Side-chain requirements of a minibinder against a Chitinophaga peptidase C39 domain

A surface that mixes nonpolar side chains with charges and exposed backbone poses a double problem: a binder must cover the nonpolar parts while giving the polar groups partners to replace the water it displaces. The site studied here, on a peptidase C39 domain-containing protein from Chitinophaga, was of this kind, and it was approached with a helical minibinder of 94 residues. All structures and all effects on binding were computed, and none was measured.

Target sequence: MDMIQTSNPQSKKHPFPHCKQRGKTDDGPACLHILSTHFGKNFTPEYVRSLWATAESGSPLQDLGDAAGKIGFGTLGAKVSLADLLSLDLLPCIGYWDQRRFIVVYKIRGDKIYVSDPAAGLITLDKSDFLRGWTQDGEYGIMLYLDPSPPDF

Starting binder sequence: MKINKEKEKELVEKQKEDIEKIFELILEFYIEFRKKKSIELAKKAKDFIQDSIEIMEAMFRKVGKNEEAREFFHERFVIVRQILRKIKEFLDEN

Computed backbone of the complex, before any changes:
Amino acid sequence: MDMIQTSNPQSKKHPFPHCKQRGKTDDGPACLHILSTHFGKNFTPEYVRSLWATAESGSPLQDLGDAAGKIGFGTLGAKVSLADLLSLDLLPCIGYWDQRRFIVVYKIRGDKIYVSDPAAGLITLDKSDFLRGWTQDGEYGIMLYLDPSPPDF
Amino acid sequence: MKINKEKEKELVEKQKEDIEKIFELILEFYIEFRKKKSIELAKKAKDFIQDSIEIMEAMFRKVGKNEEAREFFHERFVIVRQILRKIKEFLDEN
């Protein structure tokens, strides 16, 4: 912190959280851990992984939603267009990537989509690359929206 | 436990109609805020949405055991609460 640098000190503040997956099947737990950290919930990666111990649905998206619910998130899985995603800007959210794994989308500015990817770390994609991986038909992708403090009914 | 099924169904449908109207107003207000990004509009939107959430919660308590109603309300609560969070973040930053 005492070093003389030309870089903007503000650029070093509060990077969006990252969690590397431990293997090919750890992307869901890693994404949930990333968002838990972002929303100020202090869980170990191991505890978050344990939430999958009773996964029975056969659907990765349902299993992730159920796990998130166990630690206090309200969730909504939705099929949305990029235009819908941009107009509402309710990030961060968990995106379903290549119909097989999860990433966290945490910021969109201009034509750049900012992603916390359990496989690759903090990356930036342009719109065409994002649409290629996130959508099945070039138009709609799946997002899981999270409410960190849903009402207790 | 003696609630007439037809009366319960009417209550549930009325509550869903009312929450949908509130939800649509919240979306319209949020979209306008997104276009203008004014502090004054954000403050008004925040107050409206906070009050609206309280109304929606009261509506939900009236129909809370009906599974279709619970899912209907839950979906809208997730979105509305994220809208409120975004407005609060804007106000905190400006």

In the starting model, the binder's third helix lay across the target's strand residues G74 to L76 and Y145 to D147 and reached the loop residue L90. Its first helix met the target's L86 to L90, and its second touched the target's terminal F153. Each variant was built on the best design so far and compared with it.

The first variant was R85I+K86I, on the third helix. The binder's R85 had rested against the target's F39, while K86 had touched L90 and hydrogen-bonded to the backbone of L91. As far as predicted binding went, the pair was detrimental. I85 reached both F39 and P148, and I86 kept L90, but the bond to L91 disappeared, as did one between the binder's H74 and the target's T75. The added nonpolar contact apparently did not repay the lost polar interactions.

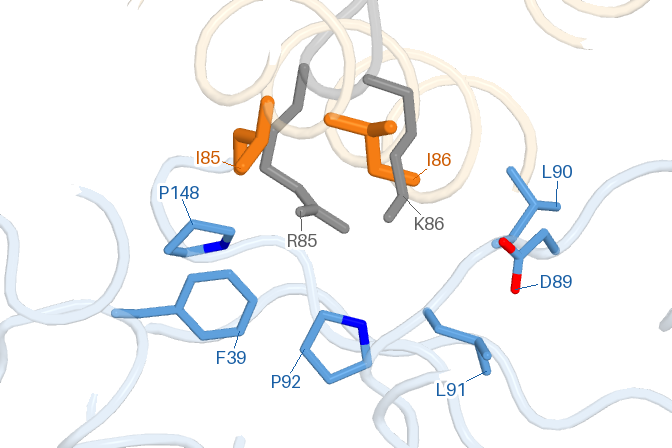
R85I+K86I near the target's F39, L90, L91 and P148, with old side chains in gray, new ones in orange and target residues in blue. These views use one predicted model apiece and draw its polar contacts as dashes; the description keeps to bonds found in a majority of the models.

R85I was then made alone, again replacing the arginine beside the target's F39. Benchmarked against the best design so far, it ranked lower for predicted binding. The isoleucine touched P148 instead of F39, and although the binder's K86 gained a salt bridge to the target's D89, contacts around F153 thinned. The substitution at 85 was therefore costly even with the lysine retained.

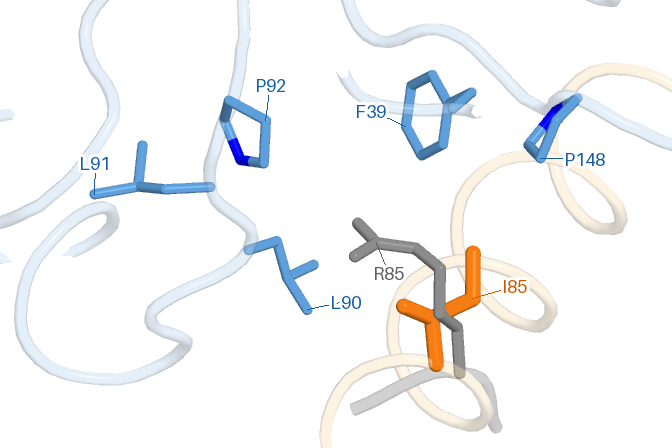
R85I beside the target's F39 and P148.

R85S+K86F put a small polar residue at the F39 contact and an aromatic ring where lysine had met the target's L90 and L91. The pair appeared to impair predicted binding severely. No reliable docked arrangement emerged, so new contacts could not be assigned. Serine lacks arginine's reach and phenylalanine has no side-chain hydrogen-bond donor, but their shares in the loss could not be separated.

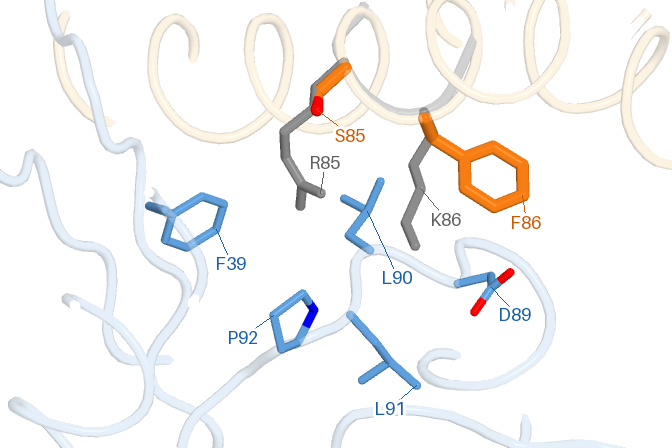
R85S+K86F laid onto the earlier design's pose, near the target's F39, L90 and L91.

V78S altered a third-helix valine that sat against the target's G74, T75, L76 and Y145. Versus the best design so far, this variant was predicted to be much the weaker binder, and its position on the target became uncertain. The valine had probably acted as a nonpolar plug over the strands, a role for which a smaller, water-seeking serine is poorly suited.

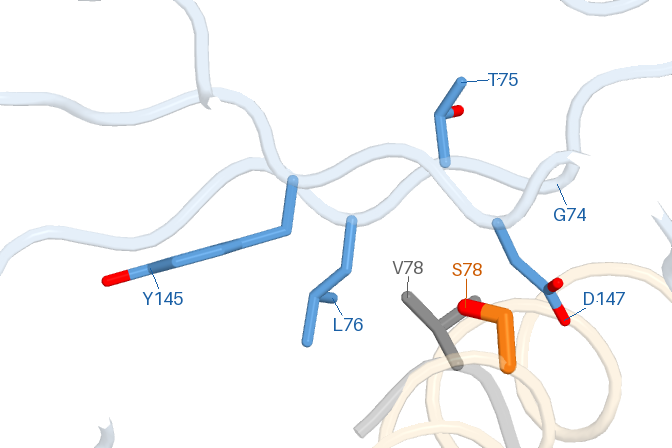
V78S with the target's G74, T75, L76 and Y145.

F77G+R81Y changed two more third-helix residues. F77 had touched the target's F153, and R81 had formed a salt bridge with D147, bonded to the backbone of S149 and lain along P150 and P151. With both mutations present, the binder's hold was expected to loosen greatly. G77 only grazed the target and Y81 kept just P151, while the binder's R85 took over the salt bridge. Lost packing, lost polar bonds and glycine's tendency to destabilize helices could all have contributed.

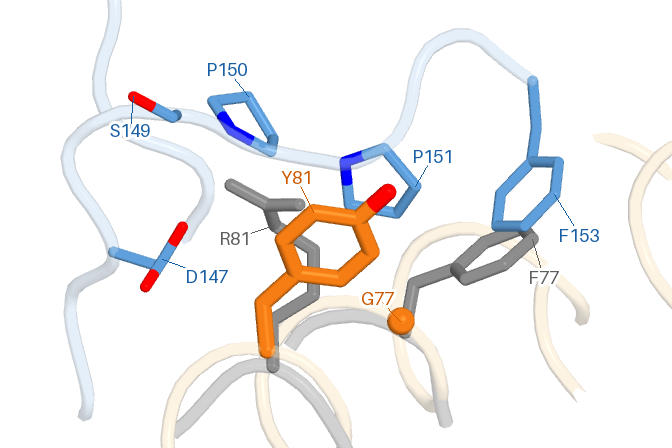
F77G+R81Y with the target's D147, S149, P150, P151 and F153.

F60Y+I79V combined a second-helix mutation, at a contact with the target's F153, with the shortening of an isoleucine that touched L76, L90 and Y145. For predicted binding, the combination was unfavorable. Y60 still met F153, but V79 lost Y145 and scarcely reached the two leucines. Underfilling this nonpolar patch was the more visible explanation, although the tyrosine's new hydroxyl could not be excluded.

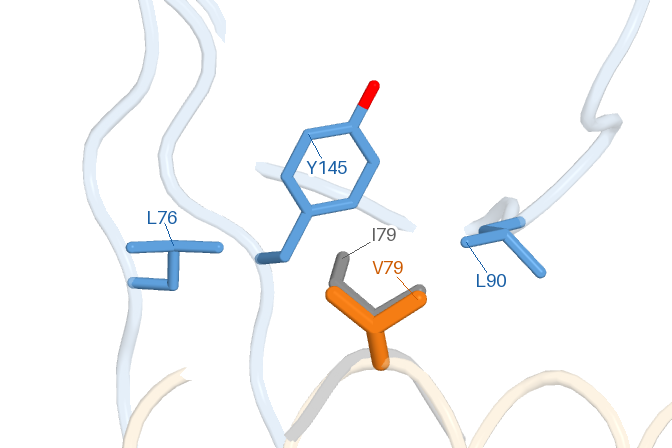
I79V among the target's L76, L90 and Y145.

R34E reversed a charge on the first helix, where arginine had paired with the target's D89 and hydrogen-bonded to the backbones of L86 and S87. The variant ranked far below the best design so far for predicted binding, and no dependable pose was found. Glutamate cannot donate hydrogen bonds to backbone carbonyls and would repel D89, which probably explains the size of the loss.

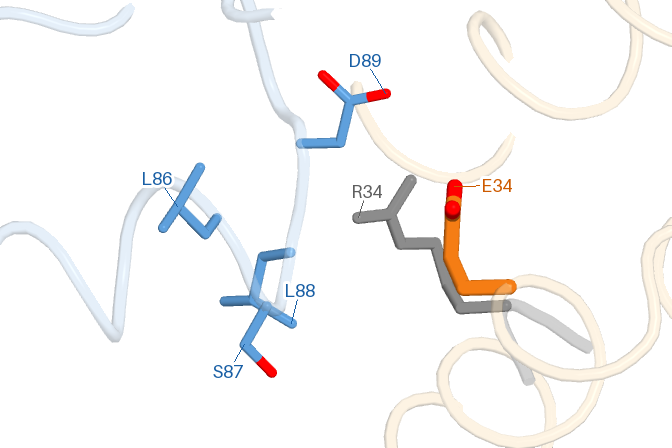
R34E facing the target's L86, S87 and D89.

R85W placed the largest aromatic side chain where arginine had touched the target's F39. It appeared to weaken modelled binding sharply. The tryptophan met F39 and P148, but the binder's Q82 and K86 both lost the target's L90, and Q82 also lost packing with L146. The rigid ring may have made its own contacts at the expense of its neighbors' fit.

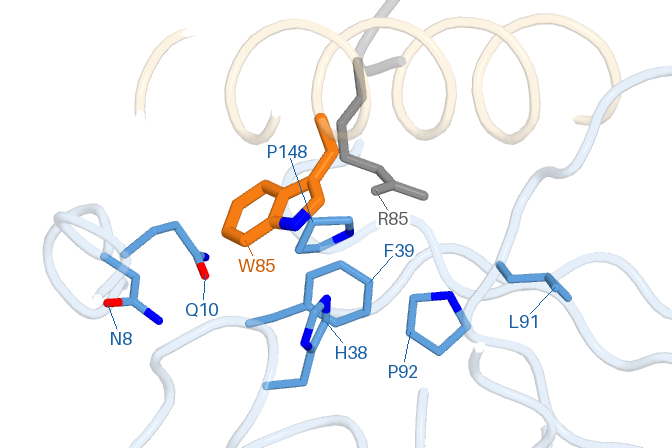
R85W near the target's H38, F39, P92 and P148.

E57Y+Q82L replaced two polar residues. E57, on the second helix, had touched the target's F153; Q82, on the third, had touched L90, L146 and D147 and bonded to the backbone of L146. This variant was probably the stronger binder, by the computed comparison, and it became the best design so far. Y57 met both P151 and F153, while L82 gave up the hydrogen bond and nestled against L90, Y145 and L146. Both mutations plausibly matched nonpolar surroundings better, though neither was tested alone.

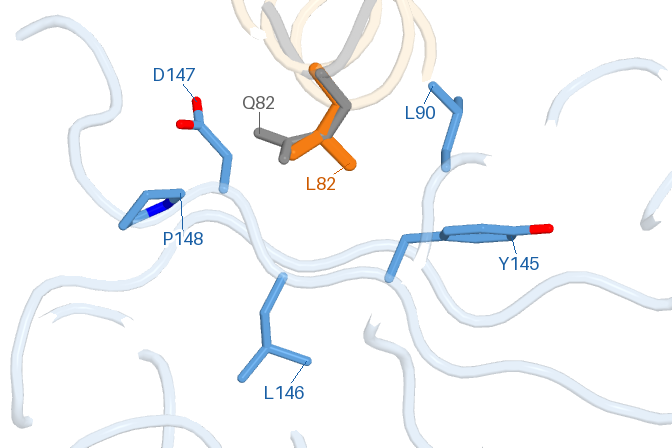
Q82L with the target's L90, Y145, L146 and D147.

On this new background, Y30A+V78A trimmed two side chains. The first helix's Y30 had covered the target's L88 and L90 and bonded to the L88 backbone, and V78 had covered G74 to L76. With both alanines, the predicted hold slackened drastically. A30 hardly reached L88, A78 kept only L76, and backbone bonds to the target's S87 and T75 were also lost. Two anchors seemed to have been weakened at once.

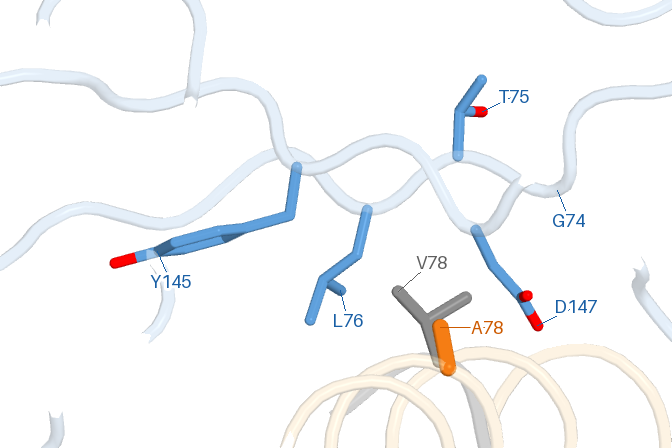
V78A over the target's G74, T75, L76 and Y145.

R85V shortened the arginine, which now touched the target's F39 and P148. As far as computed binding went, it was harmful. Valine made no persistent contact with the target. Since isoleucine and tryptophan had also fared poorly while touching it, nonpolar contact alone seemed insufficient here, and arginine's combination of length, flexibility and charge probably mattered.

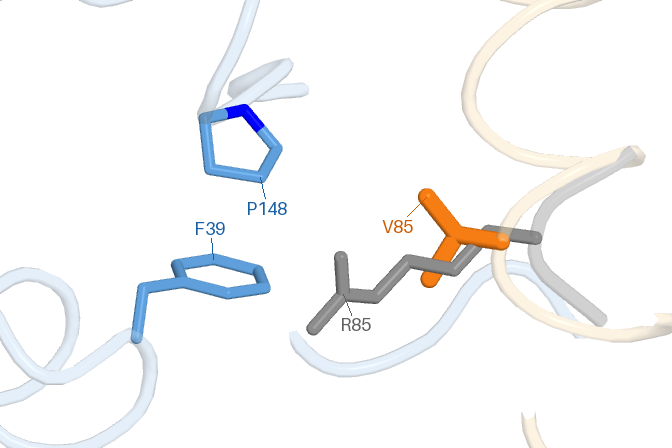
R85V near the target's F39 and P148.

G64K changed a binder loop glycine that had no steady contact with the target. Set against the best design so far, it ranked higher for predicted binding and was carried forward alongside E57Y+Q82L. The lysine made no steady contact either, but the binder's nearby R61 now touched the target's F153. An indirect effect on the loop or on overall charge was possible; the contacts did not establish a cause.

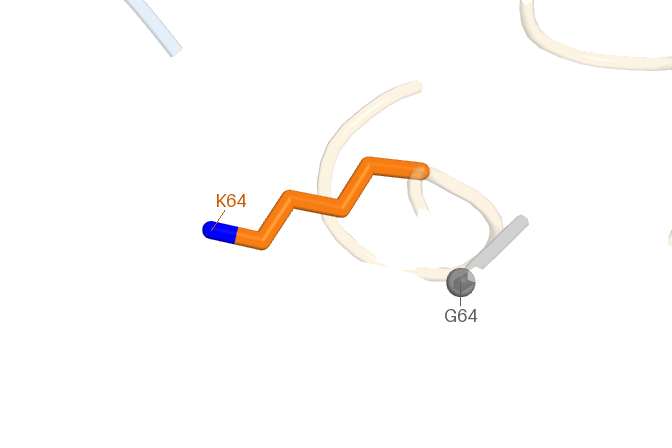
G64K, with the old binder laid onto the new pose and no target residue close enough to be drawn.

Y30W+L82S enlarged the ring on the target's L88 and L90 and removed the leucine that met L90, Y145 and L146. The pair appeared to impair predicted binding greatly. W30 preserved the tyrosine's contacts, including the backbone bond, whereas S82 retained only L90. This pointed to lost nonpolar packing at 82, without clearing the tryptophan.

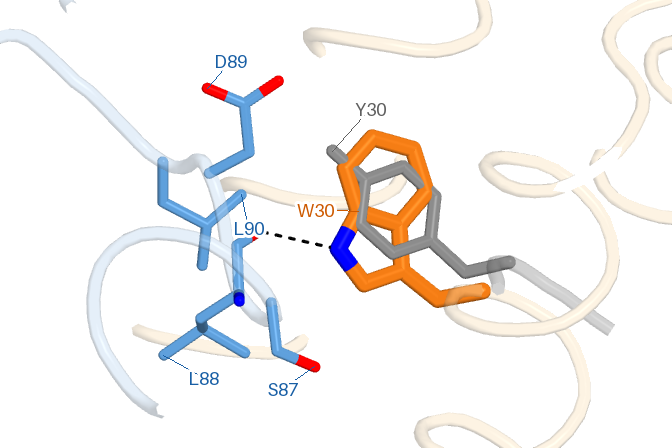
Y30W against the target's L88 and L90.

I83M exchanged a branched third-helix side chain, which rested on the target's L90, for a flexible one. Versus the best design so far, it was predicted to be the weaker binder. Methionine still reached L90, but the binder's K86 shifted from L90 to D89, and R61 lost F153. The compact isoleucine may have supported the packing around L90 better.

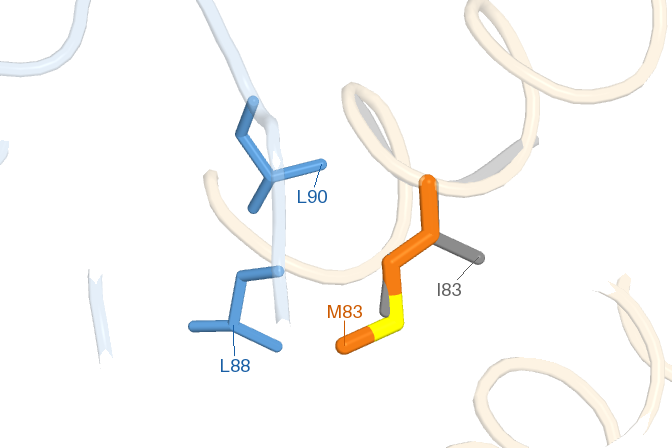
I83M beside the target's L88 and L90.

H74A+K88E altered two third-helix residues. The binder's H74 had touched the target's G74 and bonded to the backbone of T75, while its K88 had no lasting target contact. With this pair, the hold was expected to loosen. A74 touched F153 instead of the strand, the binder's Y57 and R61 lost F153, and E88 stayed clear of the target. The missing backbone bond was a likely cause, though the charge reversal might also have been unfavorable near the target's aspartates.

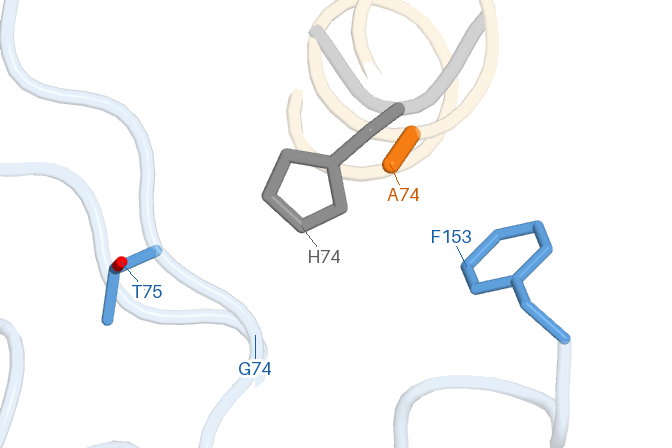
H74A near the target's G74, T75 and F153.

E24D shortened a first-helix glutamate that made no steady target contact. For predicted binding, it was essentially neutral, and it was not retained. The aspartate also stayed off the target, as suited a mutation that conserved charge outside the interface.

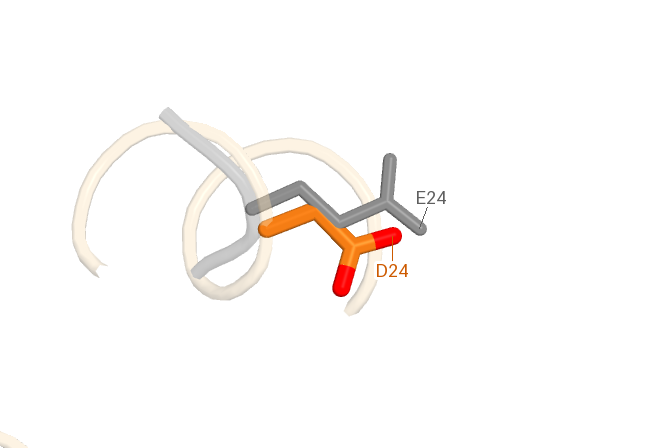
E24D, with no target residue close enough to be drawn.

K37G removed a binder loop lysine that likewise had no regular target partner. It ranked about equally with the best design so far for predicted binding and was not kept. G37 made no steady contact, while the binder's K86 traded the target's L90 and L91 for a salt bridge with D89, an exchange that may have roughly balanced.

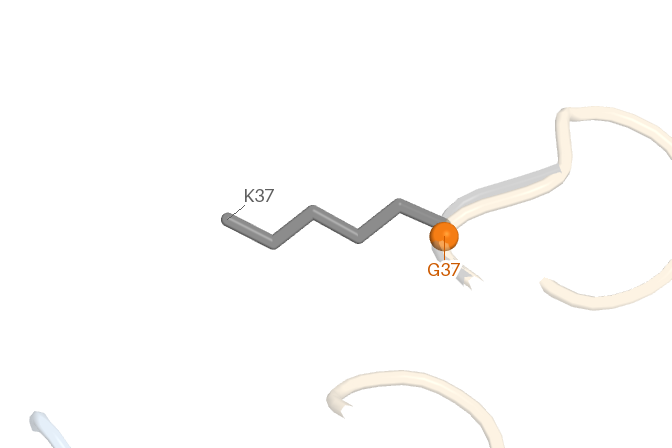
K37G, which has no target residue near enough to be shown.

The best design overall carried E57Y+G64K+Q82L. Its predicted binding was far better than that of the start, and its interface was modelled with confidence.

Final binder sequence: MKINKEKEKELVEKQKEDIEKIFELILEFYIEFRKKKSIELAKKAKDFIQDSIEIMYAMFRKVKKNEEAREFFHERFVIVRLILRKIKEFLDEN

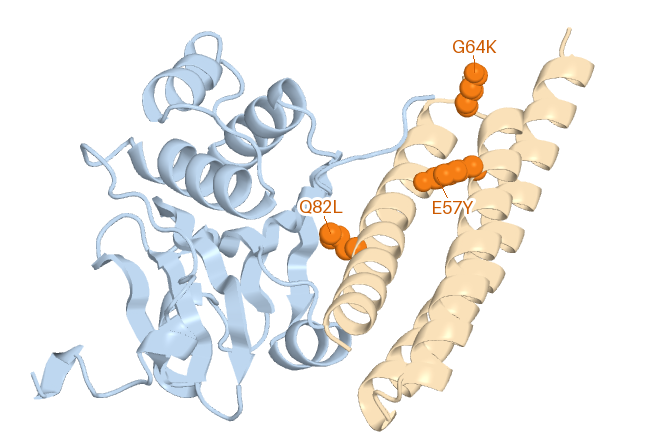
The whole final complex, with the target in pale blue, the binder in pale orange and the side chains that differ from the start as orange spheres.

The predictions favored a well-filled nonpolar center, with the binder's V78, I79, L82 and I83 covering the target's L76, L90, Y145 and L146. Aromatic residues flanked it: Y30 on the target's L88 and L90, and Y57, F60 and F77 around its F153. Polar anchors completed the fit, with the binder's R34 and R81 pairing with the target's D89 and D147 and with nearby backbone, and its H74 and K86 bonding to the backbones of T75 and L91. Arginine was preferred at binder position 85 and lysine over glycine at 64, the latter for unclear reasons. The evidence was most direct for positions 34, 64, 78, 83 and 85, which were changed singly. The predictions argued against small or polar residues in the center, methionine at 83, an acid facing the target's D89, and nonpolar replacements for R85, even those that added contacts.